# Side-chain edits to an antibody Fv against a Caulobacter chemoreceptor zinc-binding domain-containing protein

Target, a chemoreceptor zinc-binding domain-containing protein from Caulobacter (possibly one domain of it): MDLTEEAHAHARIYNELVDAVADKRQVDAAKLRADRQCNTGQWLHGPLQQRWAGNHTYLNCVEAHREFHQAAAEVADLINRGEYAEANRRLRNGNRLSMASSGLTTAFRRIRLALDTVTA

Starting Fv, with heavy chain (HC) and light chain (LC) each numbered sequentially: VH: EVQLVQSGAEVKKPGSSVKVSCKASGYTFSGYAISWVRQAPGQGLEWMGEINPNNGAAYYAQKFQGRVTITADESTSTAYMELSSLRSEDTAVYYCARADEIGFLFDYWGQGTLVTVSS VL: NFMLTQPHSVSESPGKTVTISCTRSSGSIGNYHVQWYQQRPGSAPTTVIYRNSKRPSGVPDRFSGSIDSSSNSASLTISGLKTEDEADYYCQSFDIFLKISVFGGGTKLTVL

Computed backbone of the complex, before any changes:
Amino acid sequence: MDLTEEAHAHARIYNELVDAVADKRQVDAAKLRADRQCNTGQWLHGPLQQRWAGNHTYLNCVEAHREFHQAAAEVADLINRGEYAEANRRLRNGNRLSMASSGLTTAFRRIRLALDTVTA
Amino acid sequence: EVQLVQSGAEVKKPGSSVKVSCKASGYTFSGYAISWVRQAPGQGLEWMGEINPNNGAAYYAQKFQGRVTITADESTSTAYMELSSLRSEDTAVYYCARADEIGFLFDYWGQGTLVTVSS
Amino acid sequence: NFMLTQPHSVSESPGKTVTISCTRSSGSIGNYHVQWYQQRPGSAPTTVIYRNSKRPSGVPDRFSGSIDSSSNSASLTISGLKTEDEADYYCQSFDIFLKISVFGGGTKLTVL
Repeated sequence: MDLTEEAHAHARIYNELVDAVADKRQVDAAKLRADRQCNTGQWLHGPLQQRWAGNHTYLNCVEAHREFHQAAAEVADLINRGEYAEANRRLRNGNRLSMASSGLTTAFRRIRLALDTVTA
Repeated sequence: EVQLVQSGAEVKKPGSSVKVSCKASGYTFSGYAISWVRQAPGQGLEWMGEINPNNGAAYYAQKFQGRVTITADESTSTAYMELSSLRSEDTAVYYCARADEIGFLFDYWGQGTLVTVSS
Repeated sequence: NFMLTQPHSVSESPGKTVTISCTRSSGSIGNYHVQWYQQRPGSAPTTVIYRNSKRPSGVPDRFSGSIDSSSNSASLTISGLKTEDEADYYCQSFDIFLKISVFGGGTKLTVL
């Protein structure tokens, strides 16, 4: 799993929400909320779960990933209700999604280092 | 109309601090983030950090972490950037810029503040 | 962190077309938004392109922006060059995961 590329893929979710607000387009909030369905979610709940269950670094990554998807879905819900000014506010730094993005980046770096240590 | 007006030029000695102000008008101050961007003589634009006035959250470029503090005063619609432990390479024009509603585009800029660091 | 790389300078004659590139060092550029700013000597930057290809009100349609996934770059294209287009041009992108905004190194456009 290339966790740098997974971080970039989640950055695409953020920028697609920015476009959706700007274009006043509906988004699939249920799909965004379903964190287990993306490539990262399938990896966390597939190959890693058996080997790393109970590991604090793994568990923090699972929660950080879920939190990102919940925060993204919250913005999607606002967009779908036509609350565009509030959606724009929620997309800025210092709000739930931006904090979740930081949490996910940190979690990806930590699990990457843990995996590298095992493979040395 | 939207305006960002910065404090005047400053001459500082190495090791001191500078605090530049950016007064916003023509819009709801708390609705938009403010970034600080500097430009050394003959050099490009360098992002330093930002503040979101509605929640007070500030974020900094790694290069400036620990030396820069960005604040906002909603009652005066003014953002501030303070840079400490000044060195000669901190000589630059310092801009404030407003991020737009839709994304992290800097749609309005202050006039710039020249800070000169010399002995 | 990532870098945005621009050519140091470009030049072209009035009436001709110039293209300024902006290459992203990591991550697919198609996952992000690129802005372009014009800066004349002694002045603050102004926006000419945002969200890859959009023009603010008042910017002439001879300014256009595009993305090329194969070279992982953005481009600013200025057609029908005028002497008033002589300026420095910067690309910029924000990354919510890194919580940073990054400017390209800048390109000096000379109109001969």

All structures and binding outcomes here were computed, and none was checked by experiment.

## 1. LC R51T

Predicted binding was far weaker with LC R51T than with the parent, the starting Fv. From CDR-L2, the arginine had lain against target Asp19 and formed salt bridges with Asp19 and Asp23. The mutant could not be placed reliably, probably because a short, neutral threonine cannot pair with those acids.

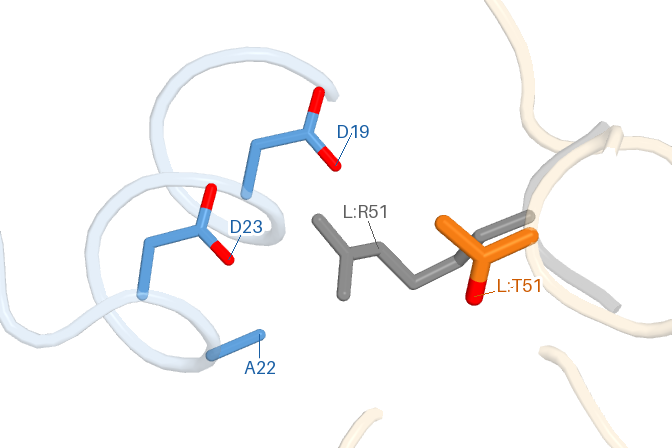
LC R51T overlaid on the parent's pose, with the old side chain in gray, the new one in orange and target Asp19, Ala22 and Asp23 in blue. These views use one predicted model apiece and draw its polar contacts as dashes; the discussion ignores those that don't recur across predictions.

## 2. HC Y32W

HC Y32W, in CDR-H1, scored below the parent. The tyrosine had only grazed target Arg92, and the tryptophan mutant had no trustworthy pose, so the contacts left the loss unexplained.

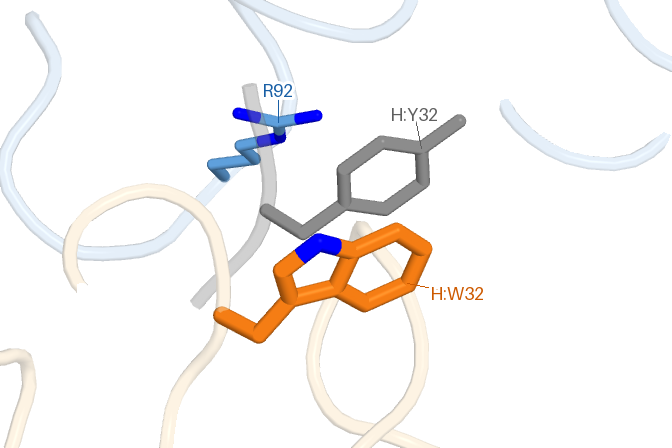
HC Y32W beside target Arg92.

## 3. HC F104R

The CDR-H3 edit HC F104R was expected to enhance affinity and was carried forward. Where phenylalanine had rested against target Tyr14, arginine hydrogen-bonded to both Tyr14 and Asn93, linking a target helix and loop. That polar junction seemed to suit a long hydrogen-bond donor. Elsewhere, HC Glu101 gained packing with target Asn88, LC Phe94 met target Tyr14, and the LC Ile96 backbone bonded to target Ser101.

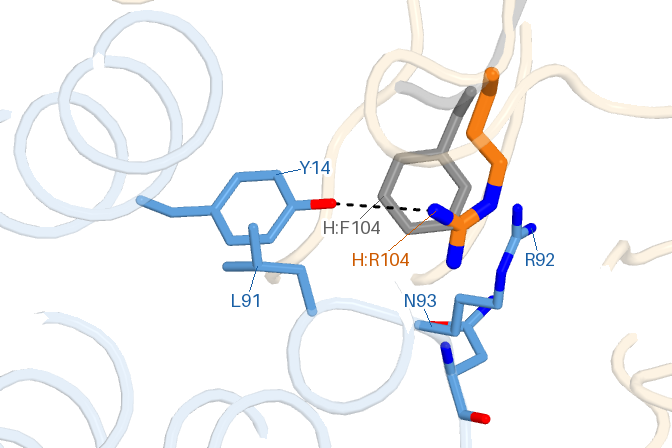
HC F104R with target Tyr14, Leu91, Arg92 and Asn93.

## 4. HC R104W

By the model, HC R104W was much less likely to bind than its new parent. The indole packed against target Tyr14, Asn15 and Val18, and HC Asn55 gained a bond to the target Asn93 backbone. However, the arginine's hydrogen bonds disappeared, as did the packing of LC Phe94 on target Tyr14. Aromatic bulk was apparently a poor exchange for the guanidinium group.

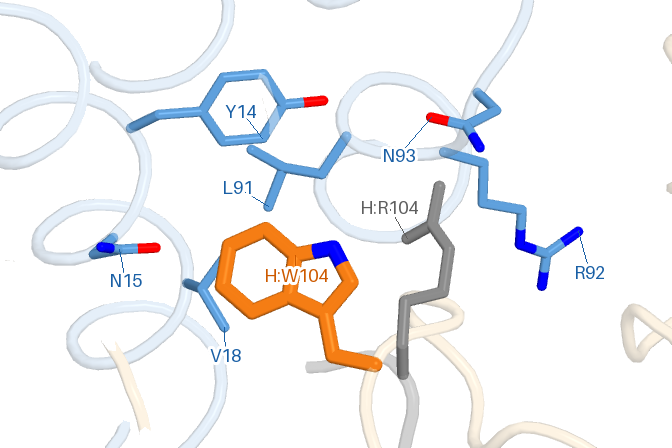
HC R104W among target Tyr14, Asn15, Val18, Leu91, Arg92 and Asn93.

## 5. LC Y32N

In CDR-L1, LC Y32N was predicted to be severely damaging. Tyrosine had hydrogen-bonded to target His8 while covering Ala11. No dependable pose emerged with asparagine, which is polar but presumably too short to do both jobs.

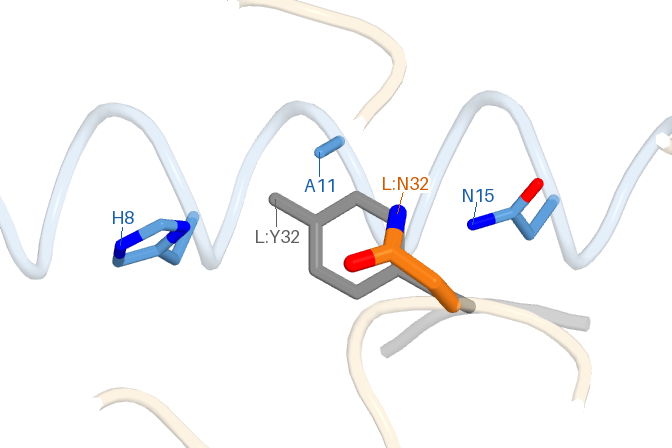
LC Y32N near target His8, Ala11 and Asn15.

## 6. HC Y32V

HC Y32V was predicted to be tolerated, scoring about level with the parent, which was retained. Valine brushed target Arg92 as lightly as tyrosine had, and LC His33 picked up packing with target Asp19. The ring thus looked dispensable, although the tryptophan result suggested a limit on size.

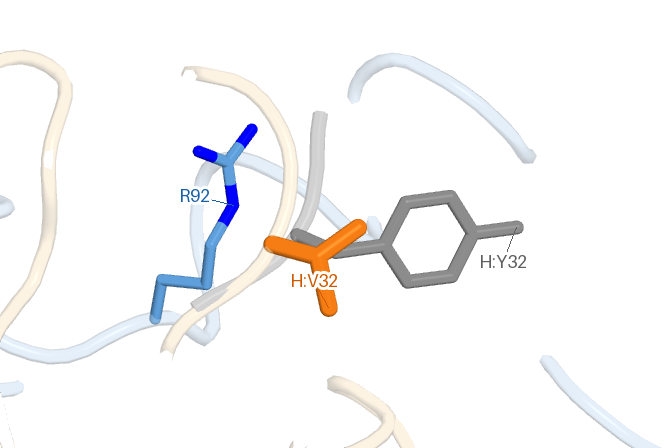
HC Y32V next to target Arg92.

## 7. LC R51D

LC R51D scored far below the parent. The edit removed an arginine that had packed against target Asp19 and Ala22 and paired with Asp19 and Asp23. The mutant's placement was uncertain, but a carboxylate facing those acids would likely be repelled.

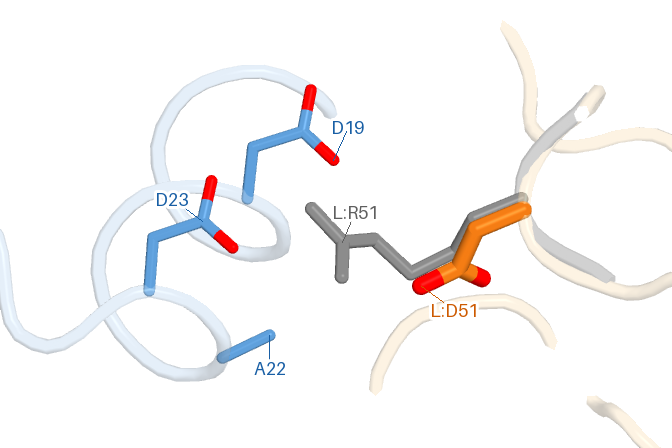
LC R51D superimposed on the parent's pose, with target Asp19, Ala22 and Asp23.

## 8. HC E50Q

A large reduction in affinity was expected from HC E50Q, in CDR-H2. Glutamate had hydrogen-bonded to target Asn93, and the model gave no convincing complex with glutamine. Since the two are nearly the same shape, the charge or the stronger acceptor character of the carboxylate probably mattered.

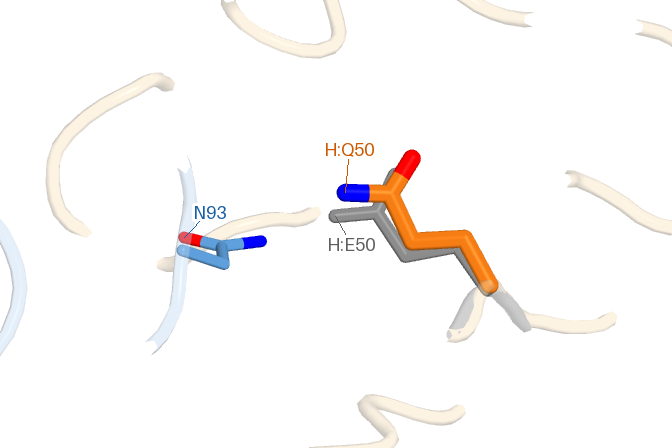
HC E50Q laid over the parent's pose, beside target Asn93.

## 9. LC F94Y

Predicted binding was stronger with LC F94Y, and this CDR-L3 mutant became the parent. The ring stayed against target Tyr14 while the added hydroxyl bonded to Asn93, plausibly a gain because it supplied a polar partner without sacrificing that packing. HC Asn55 also bonded to the target Asn93 backbone, though LC Ile96 lost its packing with target Ser98.

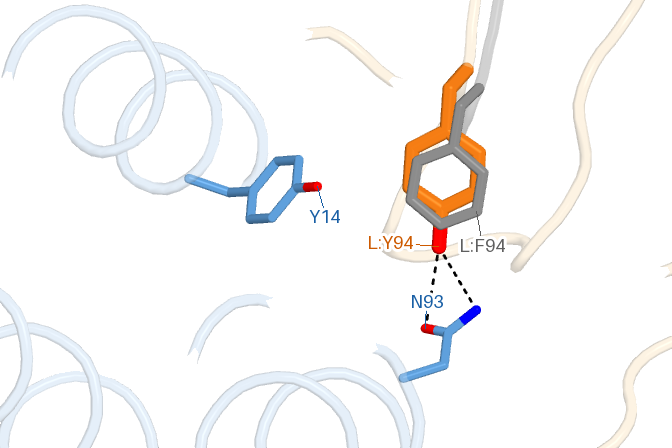
LC F94Y with target Tyr14 and Asn93.

## 10. HC R104E

HC R104E made binding much less likely, by the model. In this parent the arginine only skimmed target Tyr14, Leu91 and Asn93, and the glutamate mutant could not be positioned with confidence. Direct contacts did not account for so large a drop, though the reversed charge or loss of a donor may have.

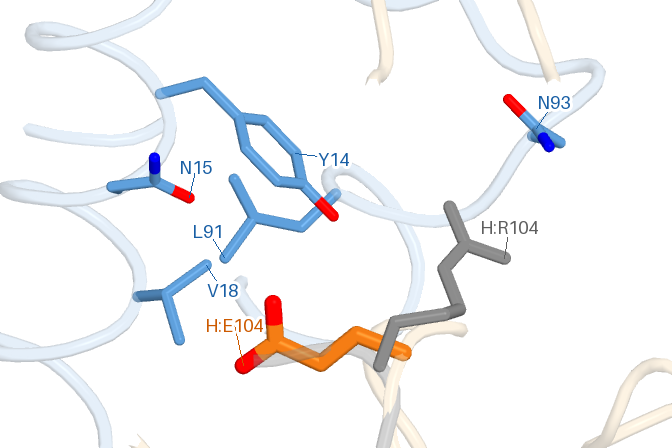
HC R104E amid target Tyr14, Asn15, Val18, Leu91 and Asn93.

## 11. LC F97Y

The CDR-L3 edit LC F97Y was predicted to be highly damaging. Phenylalanine had nestled among target His10, Ala11, Phe68, Ser101 and Leu104, whereas tyrosine lay against Ala7 and Thr105. The pocket seemingly could not accommodate a hydroxyl. Neighbours in the loop suffered too: LC Tyr94 lost its packing with target Tyr14, and LC Lys99 and the LC Ile96 backbone lost their bonds to target Ser101.

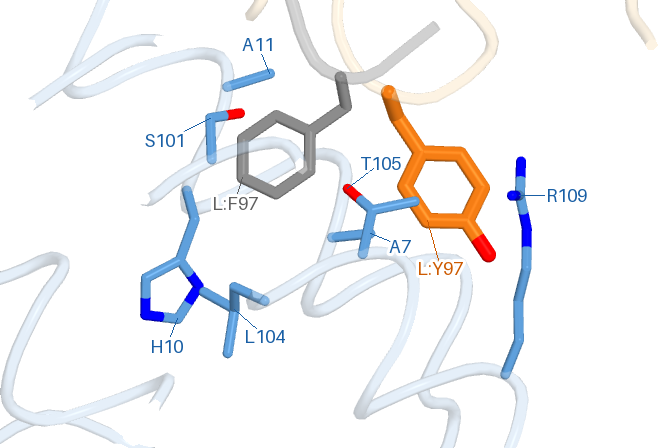
LC F97Y with target Ala7, His10, Ala11, Ser101, Leu104, Thr105 and Arg109.

## 12. LC K99P

LC K99P, further along CDR-L3, was expected to reduce affinity. Lysine had lain along target Ser98 and hydrogen-bonded to its backbone and to Ser101 and Ser102. Proline, which has no donor, made only glancing contact with target Asn93. New contacts from LC Asn31 to the target His8 backbone and from LC Ile96 to target Ser98 evidently did not compensate.

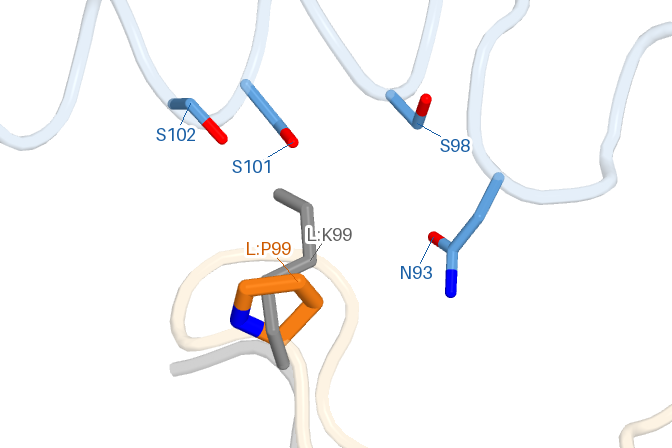
LC K99P near target Asn93, Ser98, Ser101 and Ser102.

## 13. LC I96L

Predicted binding weakened with LC I96L, also in CDR-L3. Isoleucine had packed against target Ala11 and Tyr14, with its backbone bonded to Ser101. Leucine kept target Tyr14 and leaned on Ser101, but lost Ala11 and the hydrogen bond, suggesting that the position of the branch mattered to the fit.

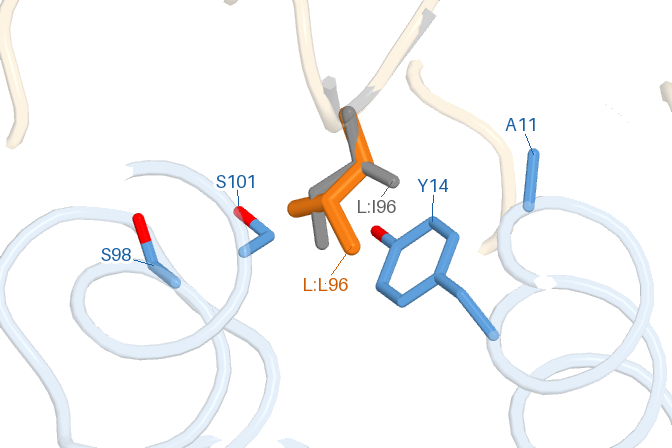
LC I96L beside target Ala11, Tyr14, Ser98 and Ser101.

## 14. LC G27S

The CDR-L1 mutant LC G27S scored below the parent. Serine packed against target His8, which glycine had hardly reached, while HC Ile102 met target Asn88 and LC Asn31 bonded to the target His8 backbone. These gains did not explain the decline; perhaps the loop preferred glycine's backbone freedom.

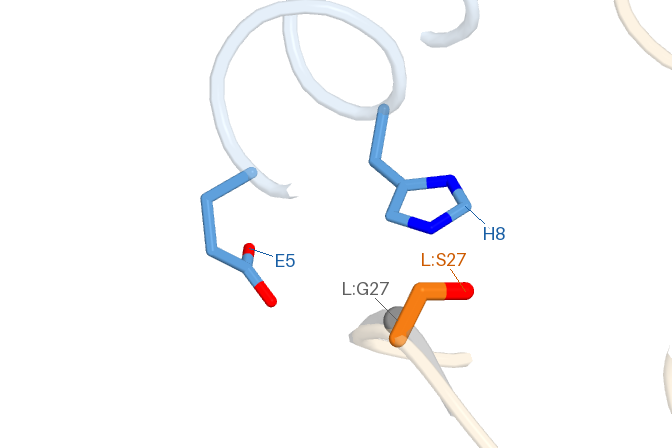
LC G27S with target Glu5 and His8.

## 15. LC N31Y

LC N31Y was predicted to be advantageous and was kept. The CDR-L1 asparagine had packed against target Arg12 and hydrogen-bonded to it. Tyrosine gave up that bond but spread across target His8, Ala9 and Arg12, preserving its own backbone bond to Asn15, and LC Ser26 gained a bond to target His8. Broader coverage of the helix probably outweighed the lost polar contact.

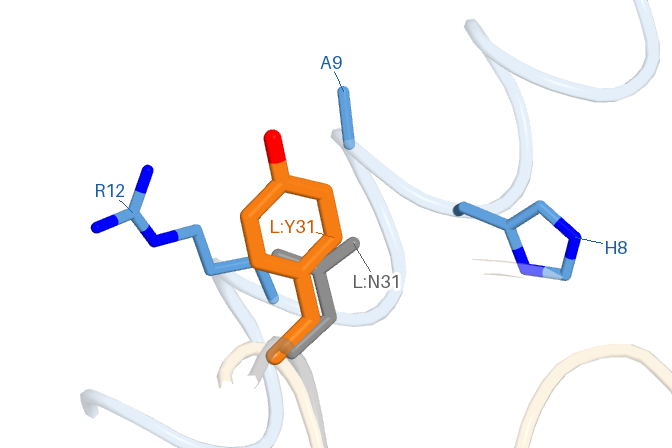
LC N31Y against target His8, Ala9 and Arg12.

## 16. LC R51I

With LC R51I, expected affinity fell sharply from the parent's. Isoleucine scarcely reached target Val18, Asp19 and Ala22, and the arginine's salt bridges were gone. LC Lys54 paired with target Asp23 instead, and LC His33 bonded to the target Asn15 backbone, but these apparently could not replace a cation spanning both acids.

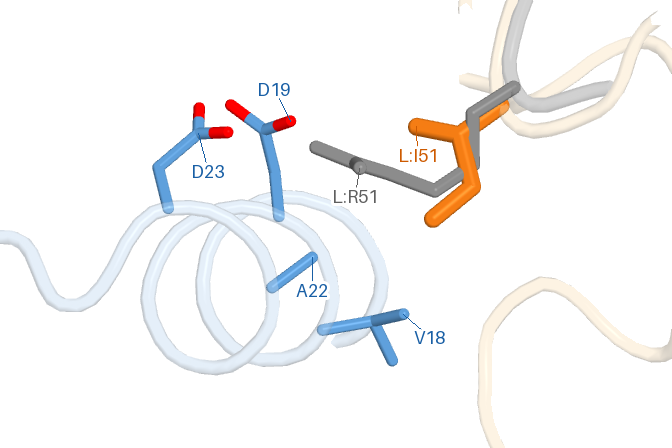
LC R51I near target Val18, Asp19, Ala22 and Asp23.

## The best design and what the target favored

The best design combined HC F104R, LC F94Y and LC N31Y. It scored far above the start, and its interface was predicted with confidence.

Final Fv: VH: EVQLVQSGAEVKKPGSSVKVSCKASGYTFSGYAISWVRQAPGQGLEWMGEINPNNGAAYYAQKFQGRVTITADESTSTAYMELSSLRSEDTAVYYCARADEIGRLFDYWGQGTLVTVSS VL: NFMLTQPHSVSESPGKTVTISCTRSSGSIGYYHVQWYQQRPGSAPTTVIYRNSKRPSGVPDRFSGSIDSSSNSASLTISGLKTEDEADYYCQSYDIFLKISVFGGGTKLTVL

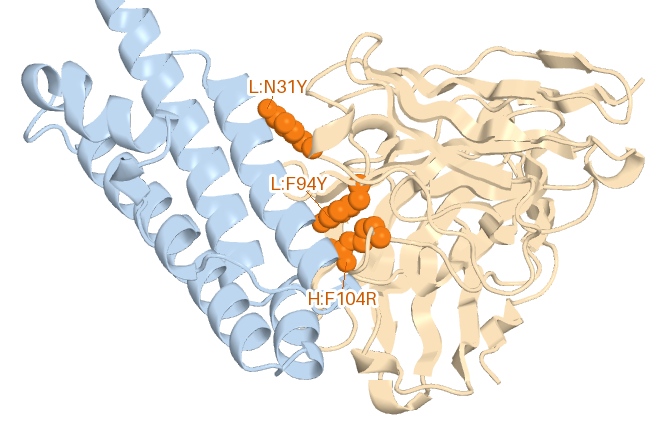
The whole final complex, with the target in pale blue, the binder in pale orange and the side chains changed by HC F104R, LC F94Y and LC N31Y as orange spheres.

Along the target helix from His8 to Asp23, the predictions favored tyrosines at LC 31 and 32 and arginine at LC 51, facing the acidic pair. In CDR-L3 they favored phenylalanine at LC 97 for the pocket by target Phe68 and Leu104, isoleucine at LC 96, and lysine at LC 99 for the target's serines.

Around target Tyr14 and Asn93, they preferred glutamate at HC 50, tyrosine at LC 94 and arginine at HC 104, although the hydrogen bonds first seen for the latter two did not persist in the final model. HC Asn52, Asn55 and Tyr59 also engaged target Asn93, and HC Ile102 and LC His33 covered target Val18, but none of these was varied.

The predictions disfavored neutral or acidic replacements at LC 51, tryptophan or glutamate at HC 104, asparagine at LC 32, proline at LC 99 and serine in place of LC Gly27. HC 32 accepted valine but not tryptophan. Even conservative edits depended on their surroundings: the same added hydroxyl strengthened predicted binding beside a polar partner at LC 94 and greatly weakened it in the pocket at LC 97.